Engineer: The target is a glyoxalase/bleomycin resistance protein/dioxygenase from Verrucomicrobiota. Its sequence is: MTFTEVSFTSYPATDLAASRAFYENVLGLKPGMVIPMENGAGWVEYELGSHTFGIGKSDSWDHGVCCALETDDFDAAVAALKKAGTQFVMEPFDCPGCRMALVLDPAGNKLMIHHRKTQQ

The binder is a nanobody, starting from: EVQLVESGGGLVQPGGSLRLSCAASGFLFNYATNGWFRQAPGQEREFVALIRPKSGSTDYEDSAKGRFTISRDNAKNTVYLQMNSLKPEDTGVYFCAAKFFIPGLGGEYQYWGQGTQVTVSS

Modelled complex:
């Protein structure tokens, strides 16, 4: 397996509408993917050159940055992490368009292992 | 393998109490939002209570407020639902659930137990 890029870097939001107003109206960023959720939760991506910056609000994310690394072989990456005894916050999960797992590095930082599904 | 195993259900008279337990394994317990849901026959599964990771802040559906208490013991990887002043309307299968942050997806619980039956009848 190879890690090919940073898929995204993301910050949690306590008030997603207020955070969106800051990034979009004060900083002038244009939202790309926007996924609204119940009770003010959601996920928003901003494309900045070749990089994606995200903000999100959910019950499971109350603080801390989450960085995502893109791999060309998700199963091999997960196998290597399990062999090393890595702590999995979230076991591998399938979503539309991607596969993800959430781990902790040795310092306790959240690290998302990410793989974009190939389209035909 | 992730497992959520509920216990503590049973038959109780109206006004009685039950304490449900949910033993969790296979994930980092302190990083999950844990929830309790219930389902009566022929009905959709409905939210009862949740407890957030780390801070332990809670939320309840309206009919549970003041009667039910969700709590957790991180040392035992166990979530509890204390149910007091039970009513026949509380009858159903109670499910423990867990969810984590997922970019691009939200609100949905990823892991579910098999459920424990609670019956409130005179």
């Amino acid at each position: 397996m190879t890690f090919t890029e940073v898929s995204f870097t993301s910050y949690p939001a306590t008030d997603l509408a207020a955070s969106r107003a800051f990034y979009e109206n004060v900083l002038g960023l244009k939202p790309g993917m926007v996924i609204p959720m119940e009770n003010g939760a959601g996920w928003v991506e901003y494309e900045l050159g070749s990089h994606t910056f995200g903000i999100g609000k959910s019950d499971s994310w109350d603080h801390g940055v989450c960085c995502a690394l893109e791999t060309d072989d998700f199963d091999a990456a997960v196998a290597a992490l399990k062999k090393a005894g890595t702590q999995f916050v979230m076991e591998p999960f399938d979503c539309p368009g991607c596969r993800m797992a959430l781990v902790l590095d040795p310092a306790g930082n959240k690290l998302m292992i990410h793989h974009r599904k190939t389209q035909q | 393998e992730v497992q959520l195993v509920e216990s503590g259900g049973g038959l109780v008279q109206p006004g009685g109490s039950l304490r449900l337990s949910c033993a969790a394994s296979g994930f980092l317990f302190n990083y999950a939002t844990n929830g309790w849901f219930r389902q009566a026959p022929g009905q959709e599964r409905e939210f009862v209570a949740l407890i957030r990771p780390k801070s332990g802040s809670t939320d309840y559906e309206d009919s549970a407020k003041g009667r039910f208490t969700i709590s957790r013991d991180n040392a035992k990887n166990t979530v509890y639902l204390q149910m007091n002043s039970l009513k026949p309307e509380d009858t159903g299968v109670y499910f423990c659930a867990a969810k984590f942050f997922i970019p691009g997806l939200g609100g949905e619980y990823q892991y579910w137990g098999q459920g424990t039956q609670v019956t409130v009848s005179s």

What is the site like?

Analyst: Its strands offer aromatic and methionine side chains, including Trp43, Phe93 and Met100. Its loops include a mostly polar stretch, Ser58 to Asp62, and a greasier one, Gln87 to Glu91. Numbering is sequential along each chain, not an antibody scheme. Every structure and binding effect here is computed, not measured.

Engineer: The starting nanobody has no reliable pose, so its contacts are unknown. Does K54R+F100Y, in CDR2 and CDR3, make it stickier?

Analyst: No, it is predicted to be less sticky. The variant has no reliable pose either, so contacts cannot explain why.

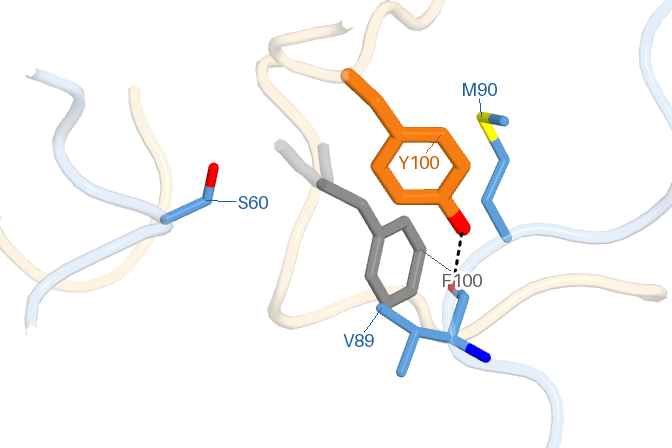
F100Y beside target Ser60, Val89 and Met90, with the old side chain gray, the new one orange and target residues blue. Dashes in these pictures mark polar contacts in a single prediction; only those that persist from model to model count as bonds in the text.

Engineer: Predict the consequence of F100I alone for target engagement.

Analyst: Probably weaker engagement. A branched aliphatic side chain replaces the CDR3 ring, but the placement stays uncertain and offers no explanation.

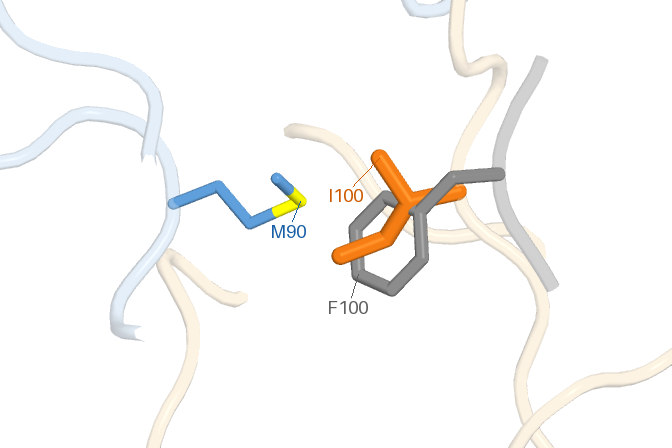
F100I near target Met90, with the old binder overlaid on the new pose.

Engineer: Is G104F+G107A, giving side chains to two CDR3 glycines, an upgrade?

Analyst: No, a predicted downgrade, still without a dependable pose. Replacing glycines may restrict the loop's shape, though that is conjecture. The start remains the current lead.

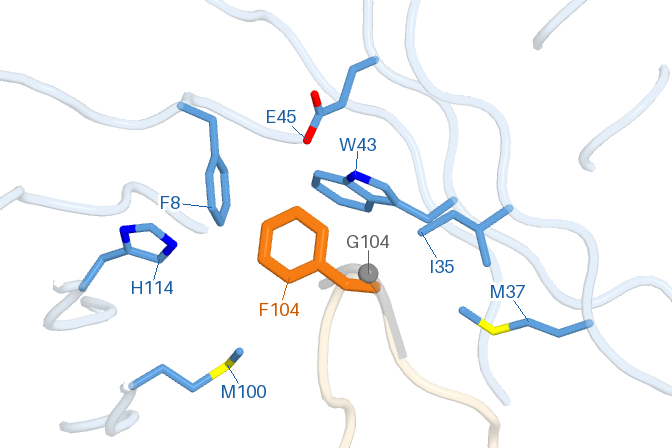
G104F among target Phe8, Trp43, Glu45 and Met100.

Engineer: Does K54R+K99T+Y109L, one change in CDR2 and two in CDR3, make the binder stickier?

Analyst: Yes, stickier in the prediction, and a credible pose appears. Binder Arg54 lies against target His63, binder Thr99 makes a backbone hydrogen bond with target Ser60, and binder Leu109 rests on target Phe93. Polar and nonpolar contacts together may settle the binder, but no single change can take the credit. All three carry forward.

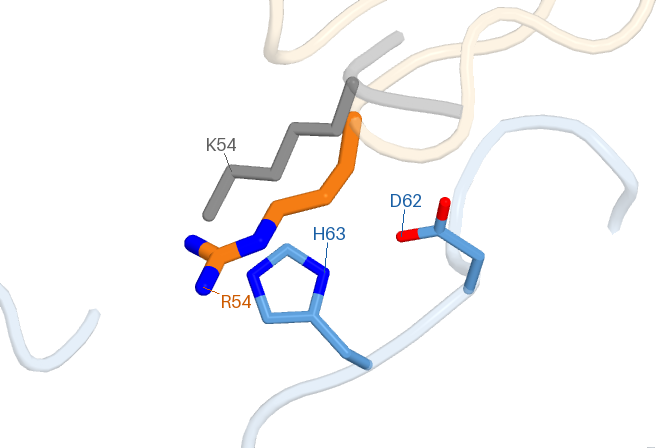
K54R beside target Asp62 and His63.

Engineer: Predict the consequence of L109N, replacing that leucine on target Phe93.

Analyst: Probably weaker engagement. The asparagine only grazes target Met90. Elsewhere, binder Phe27 loses target Met90, while binder Phe101 gains target Gly56. A polar amide is likely a poorer partner than leucine for an aromatic ring.

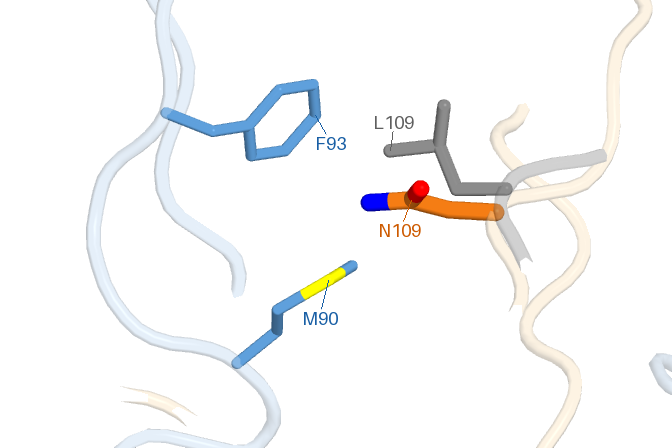
L109N near target Met90 and Phe93.

Engineer: Binder Asn34, in CDR1, has no lasting target contact, while binder Phe100 now leans on target Met90. Is N34V+F100I an upgrade?

Analyst: No, a large predicted downgrade, and the pose becomes uncertain. Lost methionine packing or a disturbance within the nanobody could be responsible; this pair cannot separate them.

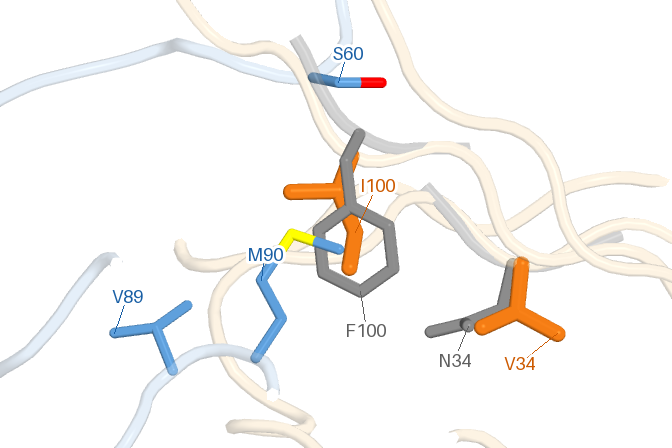
N34V+F100I overlaid on the current lead's pose, with target Ser60, Val89 and Met90.

Engineer: In CDR3, Phe101 nestles among target Met37, Trp43, Ser58, Ser60 and Trp61. Binder Pro103 meets target Phe8, Trp43, Trp61 and Cys66, and binder Gly106 brushes target Ile35, Met37 and Trp43. Does F101K+P103I+G106Q make the binder stickier?

Analyst: No, it is predicted to be far less sticky, with no trustworthy placement. Putting a charge beside the tryptophans while removing a loop-stiffening proline plausibly spoils the fit, although the blame cannot be divided.

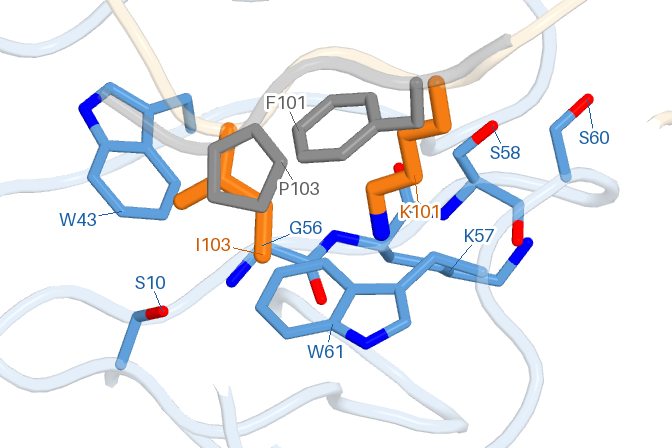
F101K and P103I overlaid on the current lead's pose, with target Trp43, Ser58, Ser60 and Trp61.

Engineer: Leu28, in CDR1, sits against target Val89, and their backbones share a hydrogen bond. Predict the consequence of L28Y.

Analyst: Probably much weaker engagement, and no clear pose survives. Tyrosine has the same backbone groups, so the likely trouble is a ring too bulky to let the chains approach.

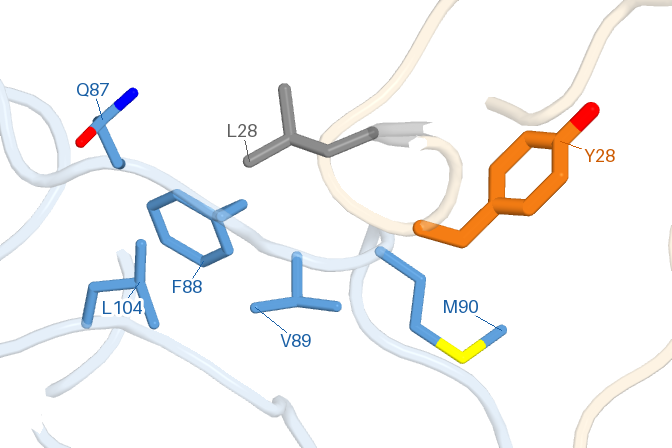
L28Y overlaid on the current lead's pose, with target Gln87, Phe88, Val89 and Met90.

Engineer: Glu108, in CDR3, touches target Met37 and hydrogen-bonds to target Ser58. Is E108R an upgrade?

Analyst: No, a large computed downgrade, leaving the placement in doubt. Glutamate can accept a hydrogen bond from serine, whereas arginine is a longer, oppositely charged donor that probably cannot preserve the arrangement.

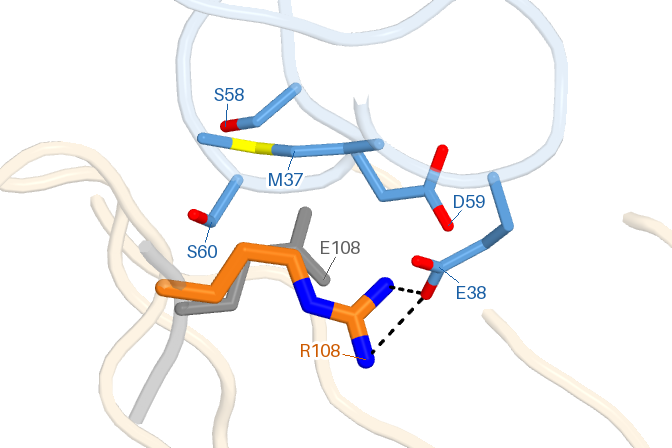
E108R near target Met37, Glu38, Ser58 and Asp59.

Engineer: Binder Leu28 holds target Val89. In CDR2, Arg52 forms a salt bridge with target Asp59, and Arg54 contacts target His63. Does L28T+R52S+R54K make the binder stickier?

Analyst: No, far less sticky by prediction, and without a convincing pose. Threonine offers less nonpolar surface and serine cannot form a salt bridge. Either might matter, as might the return to lysine.

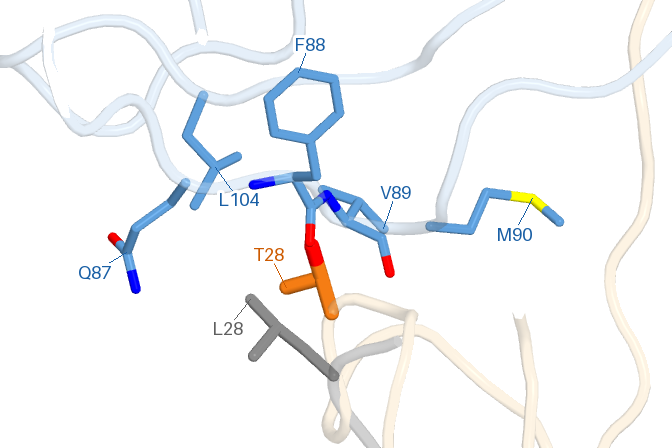
L28T overlaid on the current lead's pose, with target Gln87, Phe88, Val89 and Met90.

Engineer: Phe29, in CDR1, makes no consistent contact with the target. Predict the consequence of F29L.

Analyst: Probably much stronger engagement. The leucine makes no consistent contact either, but the interface shifts. Binder Leu28 gains target Gln87, and binder Tyr31 and Pro53 gain target Asp62. Binder Arg54 leaves target His63, and backbone hydrogen bonds from binder Ser55 and Thr99 to target Asp62 and Ser60, respectively, disappear. The effect seems indirect, perhaps because a smaller side chain lets the loops reseat. This becomes the current lead.

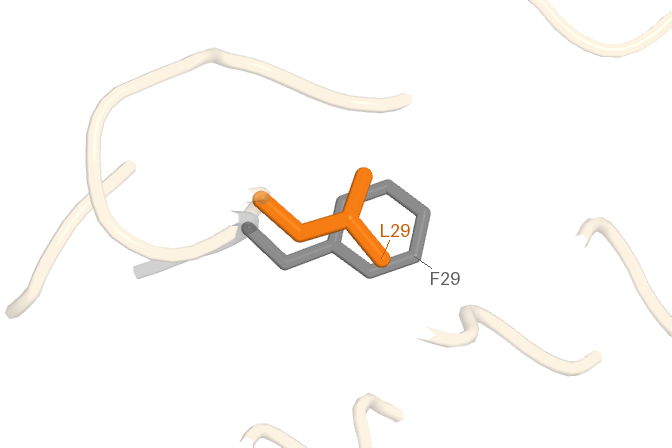
F29L, with no target residue near enough to draw.

Engineer: Binder Thr99 now rests on target Ser60, and binder Phe100 on target Met90. Is T99K+F100I an upgrade?

Analyst: Yes, a predicted upgrade, and both changes are kept. The restored lysine still meets target Ser60, while the isoleucine only skims target Ser60 and Val89. Binder Val2, in the framework, and Tyr111 pick up target Met90, and binder Pro103 gains target Cys66. Removing the ring may let those neighbors close in. Since F100I features in two earlier losses, any benefit presumably depends on its surroundings.

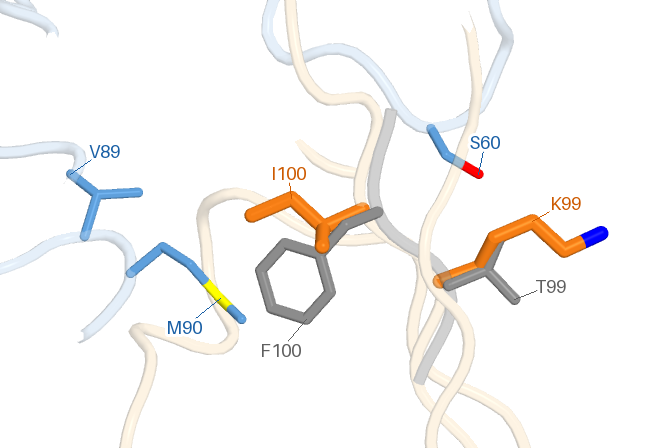
T99K+F100I beside target Ser60, Val89 and Met90.

Engineer: Binder Gly106 lightly touches target Ile35 and Trp43. Does G106L make the binder stickier?

Analyst: No, it is expected to be less sticky. The leucine settles against target Ile35, and binder Leu105 gains target Phe93, so the contacts do not explain the loss. CDR3 may need glycine's backbone freedom here.

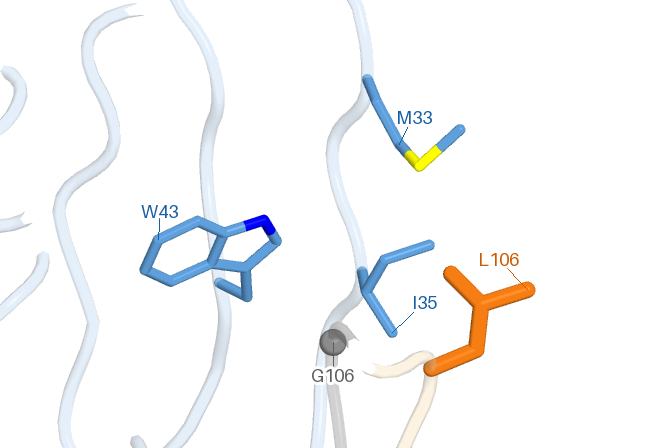
G106L near target Met33, Ile35 and Trp43.

Engineer: Binder Phe101 fits against target Trp43, Ser58 and Trp61, and its backbone hydrogen-bonds to that of target Ser60. Predict the consequence of F101L.

Analyst: Probably much weaker engagement, with no dependable pose left. This lone change suggests that being hydrophobic is not enough: the tryptophans seem to need a broad, flat ring.

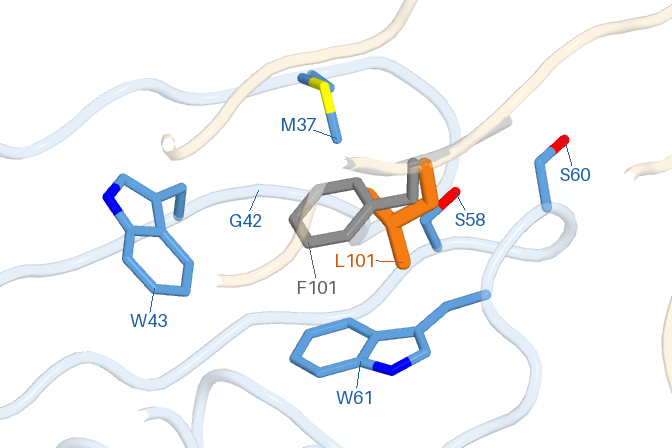
F101L overlaid on the current lead's pose, with target Trp43, Ser58, Ser60 and Trp61.

Engineer: Binder Phe101 has those same partners, Phe27 in CDR1 lies on target Met90, and binder Gly104 grazes target Phe8, Trp43 and Glu45. Is F27L+F101G+G104Y an upgrade?

Analyst: No, a large predicted downgrade. Binder Leu27 keeps target Met90, which gains binder Ile100 and Leu109 but loses binder Val2. The new tyrosine reaches target Phe8 and Met100. However, binder Gly101 hardly meets target Ser58, Ser60 and Trp61, and binder Thr33 loses its hydrogen bonds to target Asp59 and Ser60. The missing ring at 101 is a likely cause, consistent with F101L, though this variant does not isolate it.

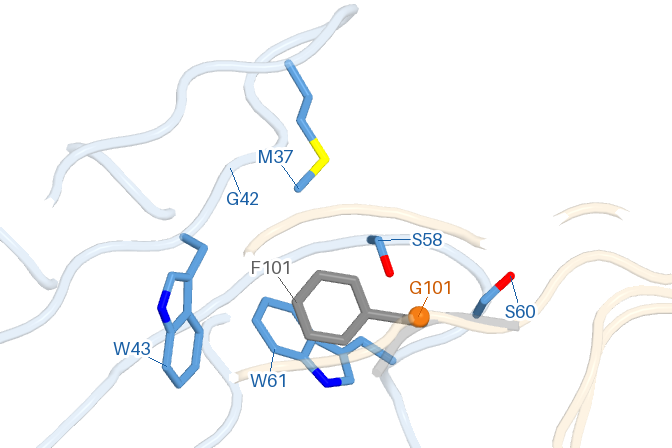
F101G among target Trp43, Ser58, Ser60 and Trp61.

Engineer: Which design is best overall?

Analyst: The one carrying F29L+K54R+F100I+Y109L, with position 99 back at lysine. Its predicted binding is far better than the start's, with moderate confidence in the interface. Its sequence is: EVQLVESGGGLVQPGGSLRLSCAASGFLLNYATNGWFRQAPGQEREFVALIRPRSGSTDYEDSAKGRFTISRDNAKNTVYLQMNSLKPEDTGVYFCAAKIFIPGLGGELQYWGQGTQVTVSS

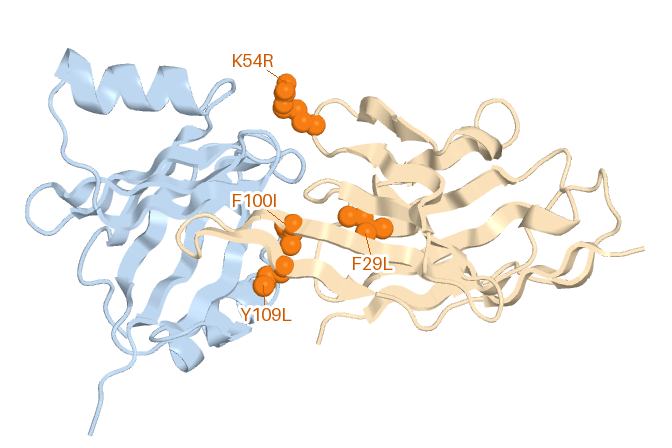
The final complex, with the target pale blue, the binder pale orange and side chains that differ from the start as orange spheres.

Engineer: What does this target want from a binder?

Analyst: The predictions favor an aromatic ring at binder position 101, against target Trp43 and Trp61, with binder Pro103 alongside. They favor leucine at binder 28, where the backbone pairs with target Val89, and at binder 109, on target Phe93. Binder Val2, Phe27 and Tyr111 give target Met90 nonpolar company.

The target's polar loop appears to want hydrogen-bond partners: binder Glu108 for target Ser58, and binder Thr33 for target Ser60 and the Asp59 backbone. Behind the interface, binder 29 does better as leucine than phenylalanine. Binder Arg54, Lys99 and Ile100 are favored only in combination with other changes.

The predictions argue against shrinking binder Phe101, placing tyrosine at 28, making 109 polar, reversing the charge at 108, or putting bulky side chains on the CDR3 glycines, even when those add contacts.